The binder covers a surface made mostly of beta strands, where nonpolar side chains form a patch bordered by charged residues and loops. This surface belongs to a DUF3237 domain-containing protein from Actinomycetota, and the binder is a helical minibinder of 88 residues.

Target sequence: MPELEHFCTIEARMSPRMVGRTPAGTRIDFAFQGVATGPHWEGERPVSGVDYATVRGDGNMDLDIRATIGEKRETVAYRATGVSVVKEDQSAEINELLTFQTGNEDLAWLNDRIGVAIGKGAEGQLNIEIYLVKR

Starting design: SRPVTEEDEKLLREVYEKLAEIVENYGTDKGKEAADFFRQLRDEGDKENLRAYARVVFYVASIVLSLASEDTDNKVKEQNDLVNKAFN

Co-folded model of the target and the binder:
Amino acid sequence: MPELEHFCTIEARMSPRMVGRTPAGTRIDFAFQGVATGPHWEGERPVSGVDYATVRGDGNMDLDIRATIGEKRETVAYRATGVSVVKEDQSAEINELLTFQTGNEDLAWLNDRIGVAIGKGAEGQLNIEIYLVKR
Amino acid sequence: SRPVTEEDEKLLREVYEKLAEIVENYGTDKGKEAADFFRQLRDEGDKENLRAYARVVFYVASIVLSLASEDTDNKVKEQNDLVNKAFN
């Protein structure tokens, strides 16, 4: 059975940008900006990214995320796919699969790891817990 | 899910318009953008699409109004309750 280790917690604010109806589906971009905390660095690091979401025929969303944690030489980029379950209480349950890209020497081991995340979106607030699959 | 009736469809189109009014009345550029989007869905969606997208519309509204007053938040919840009652 695979085991997980906590990588970081993201707290961010979302801002929607409507793309609208397209032949590929109804598209909404959710920009987000916030901070990440976790055991791999001191304090908070800035997070920003965009979820290029597609609304499914069942009202849930397929997620397509590109984001960065940190700045300058400490930057870790991640790419995520997943689904969000949009709830009757105006919130969303968020489920993600992640891979990482970084040139930072101290975090370079991330380049060969995969992650999962669970989270919640509500009232413009995004809370995500990112875990790495342990080897 | 049960089929969307003509009465359900009328309710959904009215809810989309009401939500558009709520978010645009807040007076932000994001509110105006969301209102246009809700009206696009209202106008271009068939009745089954209107039901399917309603939860996303409410979710987007809540994001746009994240600093809204309690009165504005209650208005959105009232519309959400109407839709939930109709379909759940």

All structures and effects here are computed rather than measured, and come from comparing predicted interfaces. Each mutant is built on the working design, meaning the best one so far.

The first mutant changes arginine 55 to proline in binder helix 3. The arginine lies against target Val86 and Lys87 and hydrogen-bonds to the backbone of Asp58 and Val86. Engineered into the starting design, the mutation is predicted to tighten binding, and it is carried forward. Proline keeps only the Val86 contact. Binder Ser66 gains a bond to the target's Glu123 backbone and binder Leu67 meets target Ser15, while binder Asn80 and Asn84 release target Glu88. The benefit may come from how the whole binder settles.

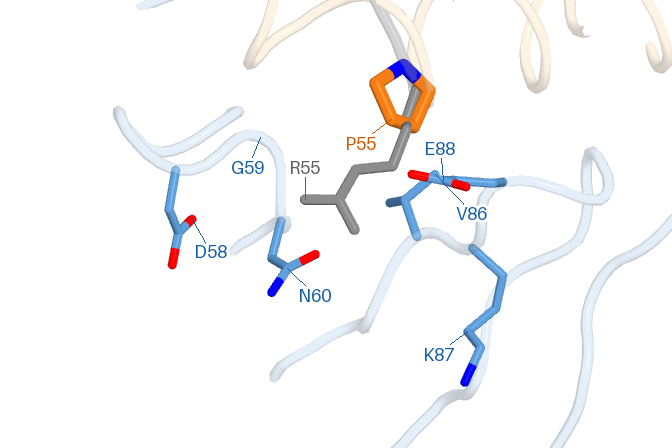
Arginine 55 (gray) to proline (orange), with target residues including Asp58, Val86 and Lys87 in blue. In every panel, a dashed line is a polar contact in that particular model; the discussion ignores those that don't recur across predictions.

Tyrosine 59 to glutamine alters a helix 3 residue that nestles among target Phe30, Met61, Val86, Ser91, Ala92 and Gly121. Judged against the working design, it confers greatly diminished predicted binding. Glutamine reaches only Val86, and binder Val60 loses target Phe30. A smaller polar side chain probably cannot fill this largely nonpolar pocket, and new contacts elsewhere with target Arg17 and Gln90 do not compensate.

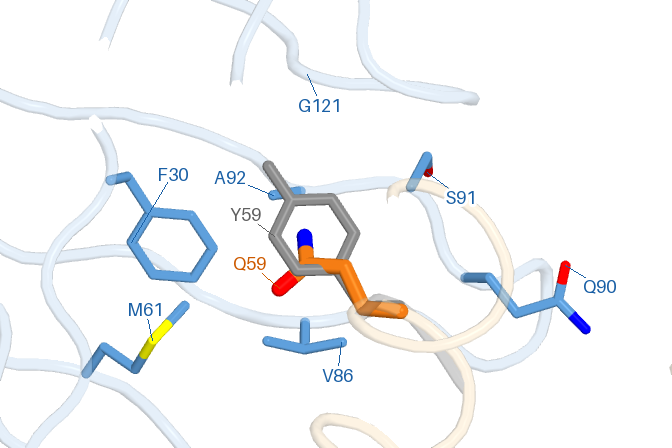
Tyrosine 59 to glutamine, with target Phe30, Met61, Val86 and Ala92.

Isoleucine 63 to lysine, one turn along, replaces a side chain resting on target Met14, Pro16, Phe30 and Gly124. Introduced into the working design, it produces a large loss in predicted binding. The complex cannot be modelled with confidence, so the new contacts are unknown. Burying a charge among nonpolar groups is the likely cost.

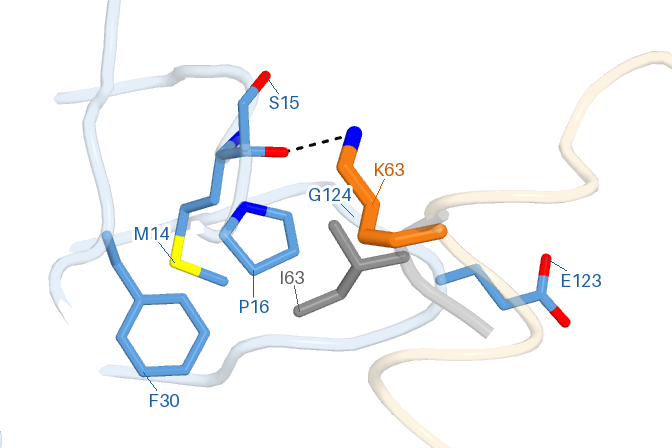
Isoleucine 63 to lysine, with target Met14, Pro16, Phe30 and Gly124.

The next mutant pairs proline 55 to valine with tyrosine 59 to glutamine, at positions that both touch target Val86. Together they loosen modelled binding sharply. Both new residues contact only Val86, and binder Ser66 loses its bond to target Arg13. The glutamine alone already causes a large loss, so the valine's effect is unclear.

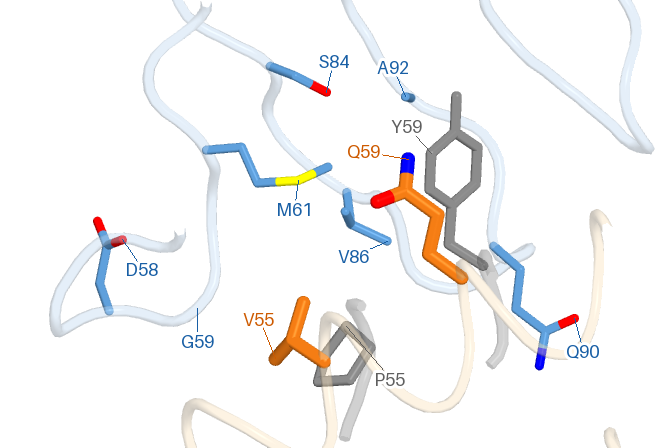
Proline 55 to valine and tyrosine 59 to glutamine, with target Asp58, Met61 and Val86.

In helix 2, phenylalanine 37 to valine replaces a ring lying across target Met18, Gly20, Thr26 and Ile28. Judged against the working design, it confers essentially no change in predicted binding. Valine keeps Met18 and Gly20, and a new hydrogen bond from binder Gln40 to the target's Arg21 backbone may offset the lost packing. Phenylalanine stays.

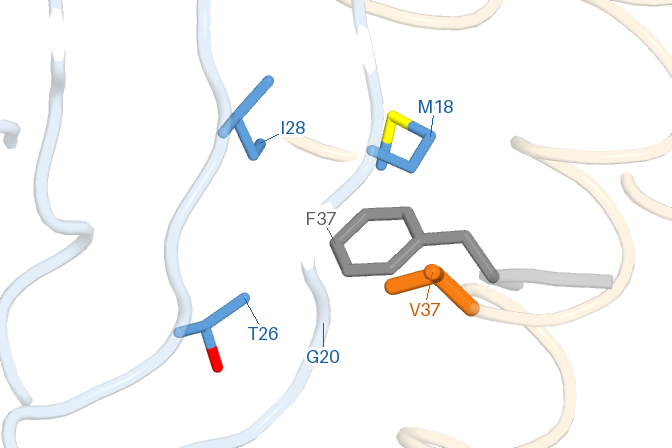
Phenylalanine 37 to valine, with target Met18, Gly20, Thr26 and Ile28.

Leucine 67 to phenylalanine changes a binder loop residue that touches target Ser15. It produces no net change in computed binding and is not kept. The ring finds no lasting partner. Binder Asn80 and Asn88 gain hydrogen bonds to target Glu88, while binder Ser66 loses its bond to target Glu123.

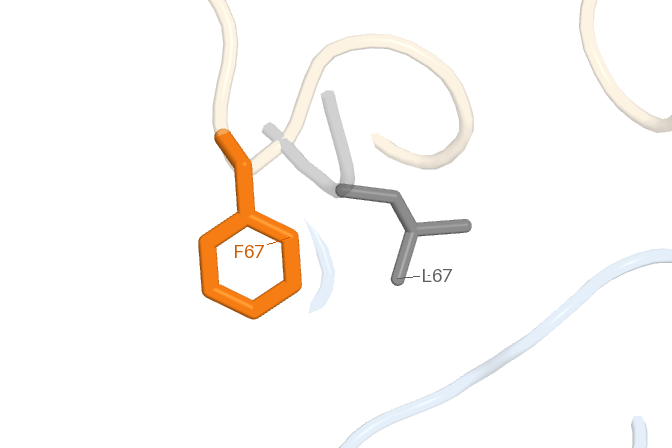
Leucine 67 to phenylalanine, with the old binder laid onto the new pose and no target residue close enough to draw.

Glutamate 33 to leucine, in helix 2, comes with glutamate 44 to aspartate, in the following loop. Glu33 leans on target Arg17 and Met18 and bonds to the Met18 backbone, while Glu44 lies along target Arg21 in a salt bridge. Engineered into the working design, the pair greatly loosens predicted binding. Leucine only grazes Met18, aspartate keeps the salt bridge without the packing, and binder Lys30 loses its bond to the target's Pro16 backbone. This mutant alone cannot divide the loss between its mutations.

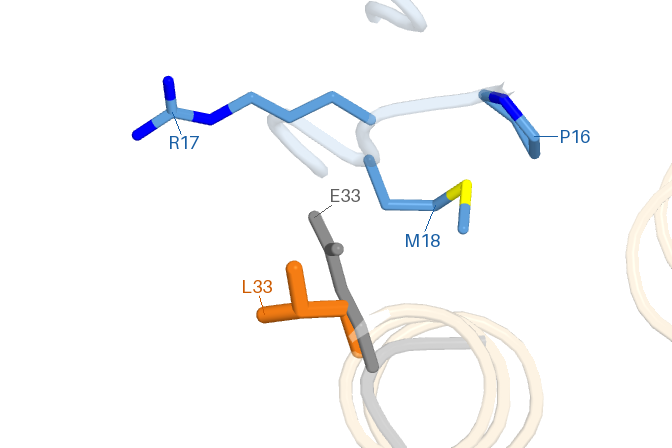
Glutamate 33 to leucine, with target Pro16, Arg17 and Met18.

Lysine 85 to glutamate reverses a charge in helix 4, at a position with no stable target contact. It confers no appreciable change in predicted binding and is set aside. Glutamate also finds no partner, which probably explains the indifference.

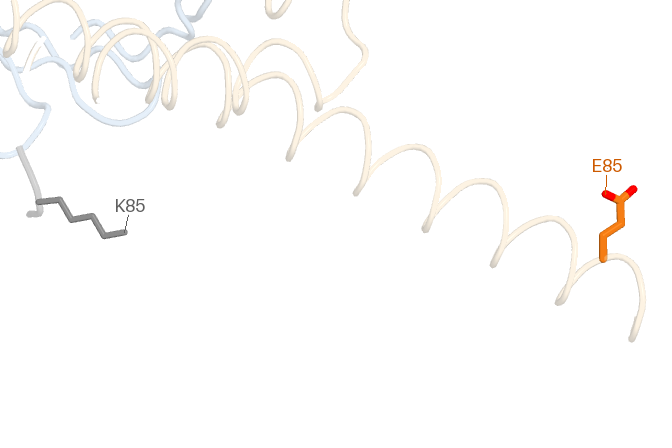
Lysine 85 to glutamate, with the old binder overlaid on the new pose and no target residue within drawing range.

Alanine 34 to tyrosine enlarges a helix 2 residue that just brushes target Met18. Introduced into the working design, it produces a loss in predicted binding. Tyrosine does press against Met18, but binder Lys30 loses its bond to target Pro16, and binder Glu33 its packing with target Arg17. The ring seems to crowd its neighbours.

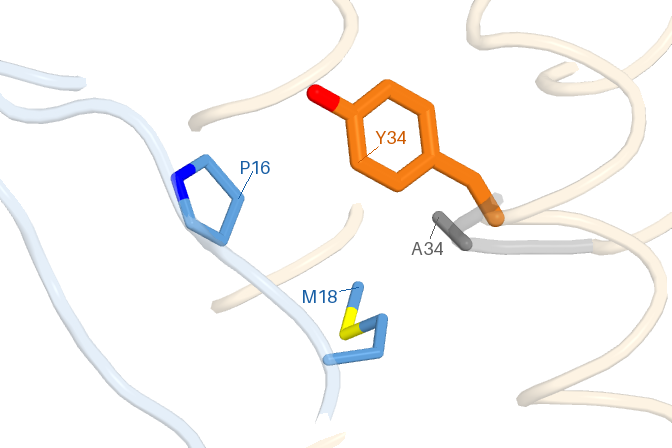
Alanine 34 to tyrosine, with target Pro16 and Met18.

Leucine 67 to aspartate returns to the loop residue beside target Ser15. This mutation tightens predicted binding and joins the working design. Aspartate has no persistent target contact, and the hydrogen bonds shift just as they do with phenylalanine, so the contacts do not explain the gain. A small charged residue may simply suit this loop better than a greasy one.

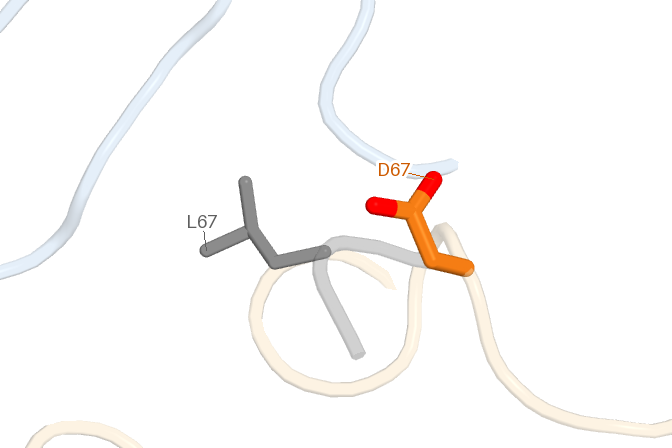
Leucine 67 to aspartate, with the old binder superimposed on the new pose and no target residue near enough to show.

Phenylalanine 58 to leucine trims a helix 3 residue in glancing contact with target Gln90. Judged against the updated working design, it confers no real change in modelled binding and is dropped. Leucine skims Gln90 just as lightly, suggesting a peripheral position.

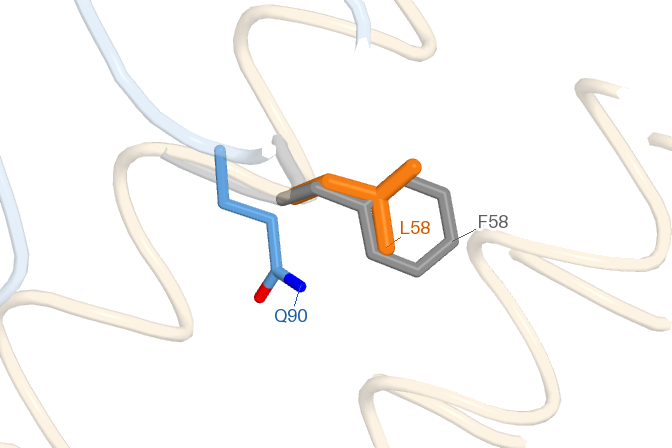
Phenylalanine 58 to leucine, with target Gln90.

Glutamate 33 to glutamine removes a charge that now pairs with target Arg17, alongside the packing and the Met18 backbone bond. It produces no net change in predicted binding, and glutamate stays. Glutamine makes only faint contact with Arg17 and Met18, so the salt bridge and hydrogen bond appear dispensable.

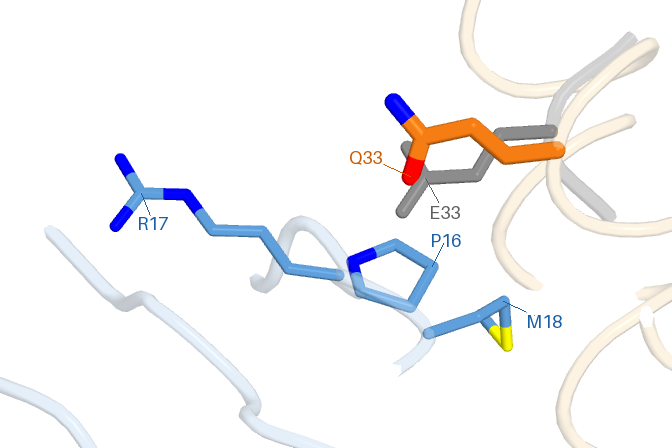
Glutamate 33 to glutamine, with target Pro16, Arg17 and Met18.

Glutamate 33 to leucine, this time alone, replaces the same partner of target Arg17 and Met18. Engineered into the working design, it loosens predicted binding. Leucine hardly reaches Met18, and binder Val60 loses that residue too. Since glutamine is tolerated, polarity probably matters more here than charge. The larger loss in the earlier pair hints at a cost from aspartate 44, although the backgrounds differ.

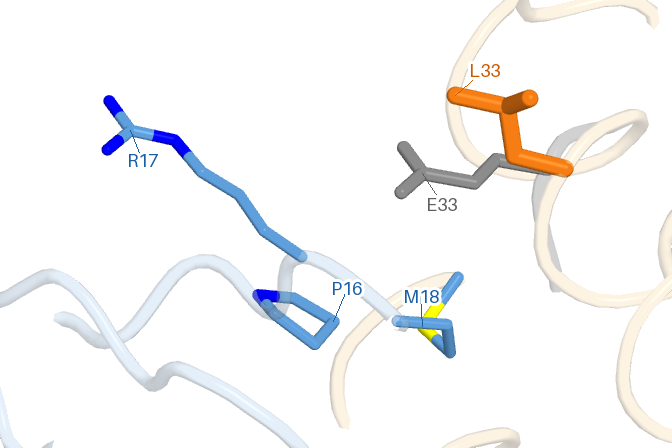
Glutamate 33 to leucine, beside target Pro16, Arg17 and Met18.

Lysine 77 to arginine swaps a helix 4 residue that scarcely meets target Gln90. It leaves computed binding about the same and is not adopted. Arginine holds no steady contact, and binder Asn88 loses its bond to target Glu88, apparently at little cost.

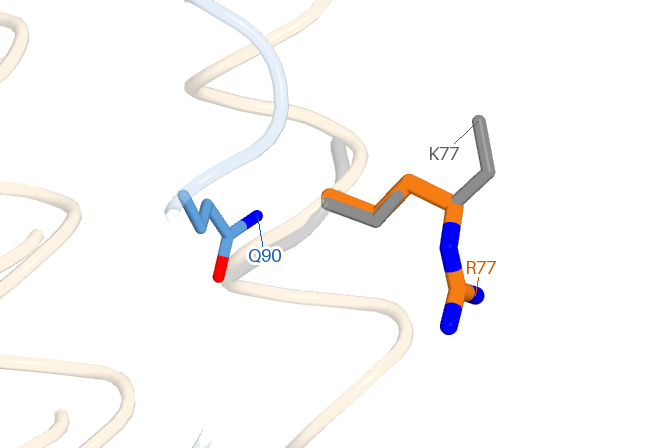
Lysine 77 to arginine, with target Gln90.

Valine 56 to asparagine changes a helix 3 residue seated on target Val55 and Val86. Introduced into the working design, it produces a loss in predicted binding. Asparagine keeps Val55 but loses Val86, probably because a polar amide is a poor match for these nonpolar side chains.

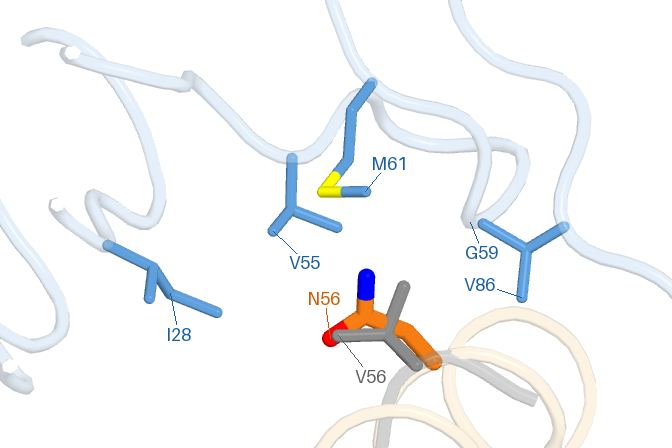
Valine 56 to asparagine, with target Ile28, Val55, Met61 and Val86.

Asparagine 49 to glutamine, in helix 3, comes with aspartate 73 to lysine, in helix 4. Asn49 lightly brushes target Arg21. Asp73 has no steady contact, though in the starting design it sits near the like-charged target Glu123. The pair tightens predicted binding and is carried forward. Gln49 hydrogen-bonds to Arg21, and Lys73 forms a salt bridge with Glu123. Binder Tyr53 also gains target Thr26 and Gly59, and binder Ser62 meets Glu123. Longer reach and complementary charge are both plausible causes, but neither mutation is tested alone.

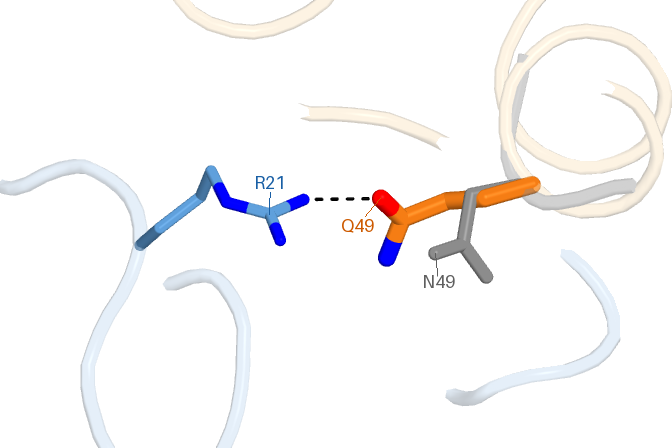
Asparagine 49 to glutamine, with target Arg21.

Phenylalanine 37 to tryptophan enlarges the ring covering target Met18, Gly20, Thr26 and Ile28. Judged against the working design, it confers no clear change in predicted binding and is not kept. Tryptophan retains all but Gly20, while binder Gln40 and Leu41 slip off target Arg21. The site seems to accept nonpolar side chains of quite different sizes.

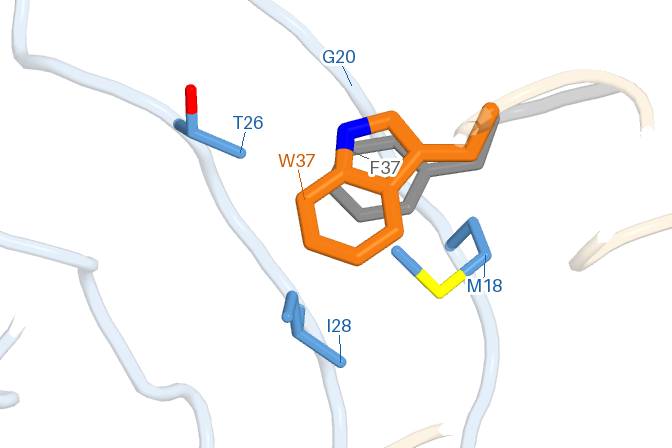
Phenylalanine 37 to tryptophan, with target Met18, Thr26 and Ile28.

The best design overall carries arginine 55 to proline, leucine 67 to aspartate, asparagine 49 to glutamine and aspartate 73 to lysine. It is predicted to bind far better than the start, with a confidently modelled interface.

Final design: SRPVTEEDEKLLREVYEKLAEIVENYGTDKGKEAADFFRQLRDEGDKEQLRAYAPVVFYVASIVLSDASEDTKNKVKEQNDLVNKAFN

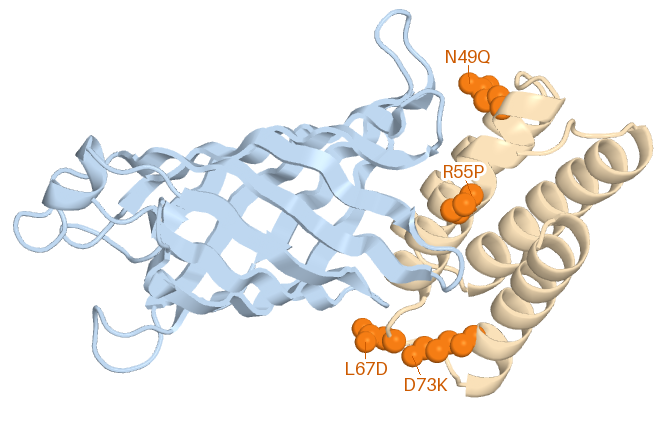
The whole final complex, with the target pale blue, the binder pale orange and the side chains that differ from the start as orange spheres.

For this target, the predictions favor a nonpolar face on binder helix 3: aromatic Tyr59 in the pocket lined by target Phe30, Met61 and Val86, flanked by aliphatic Val56 and Ile63. Binder position 37 accepts valine, phenylalanine or tryptophan, while position 34 does better small and position 33 polar. Proline is preferred to arginine at binder position 55, and aspartate to leucine or phenylalanine at 67.

Around the rim, the predictions favor binder Gln49 and Lys73 taken together, facing target Arg21 and Glu123, with binder Glu44 retained beside Arg21. They argue against glutamine, asparagine or lysine in place of the central helix 3 residues, a bulky ring at position 34 and a greasy side chain at position 33.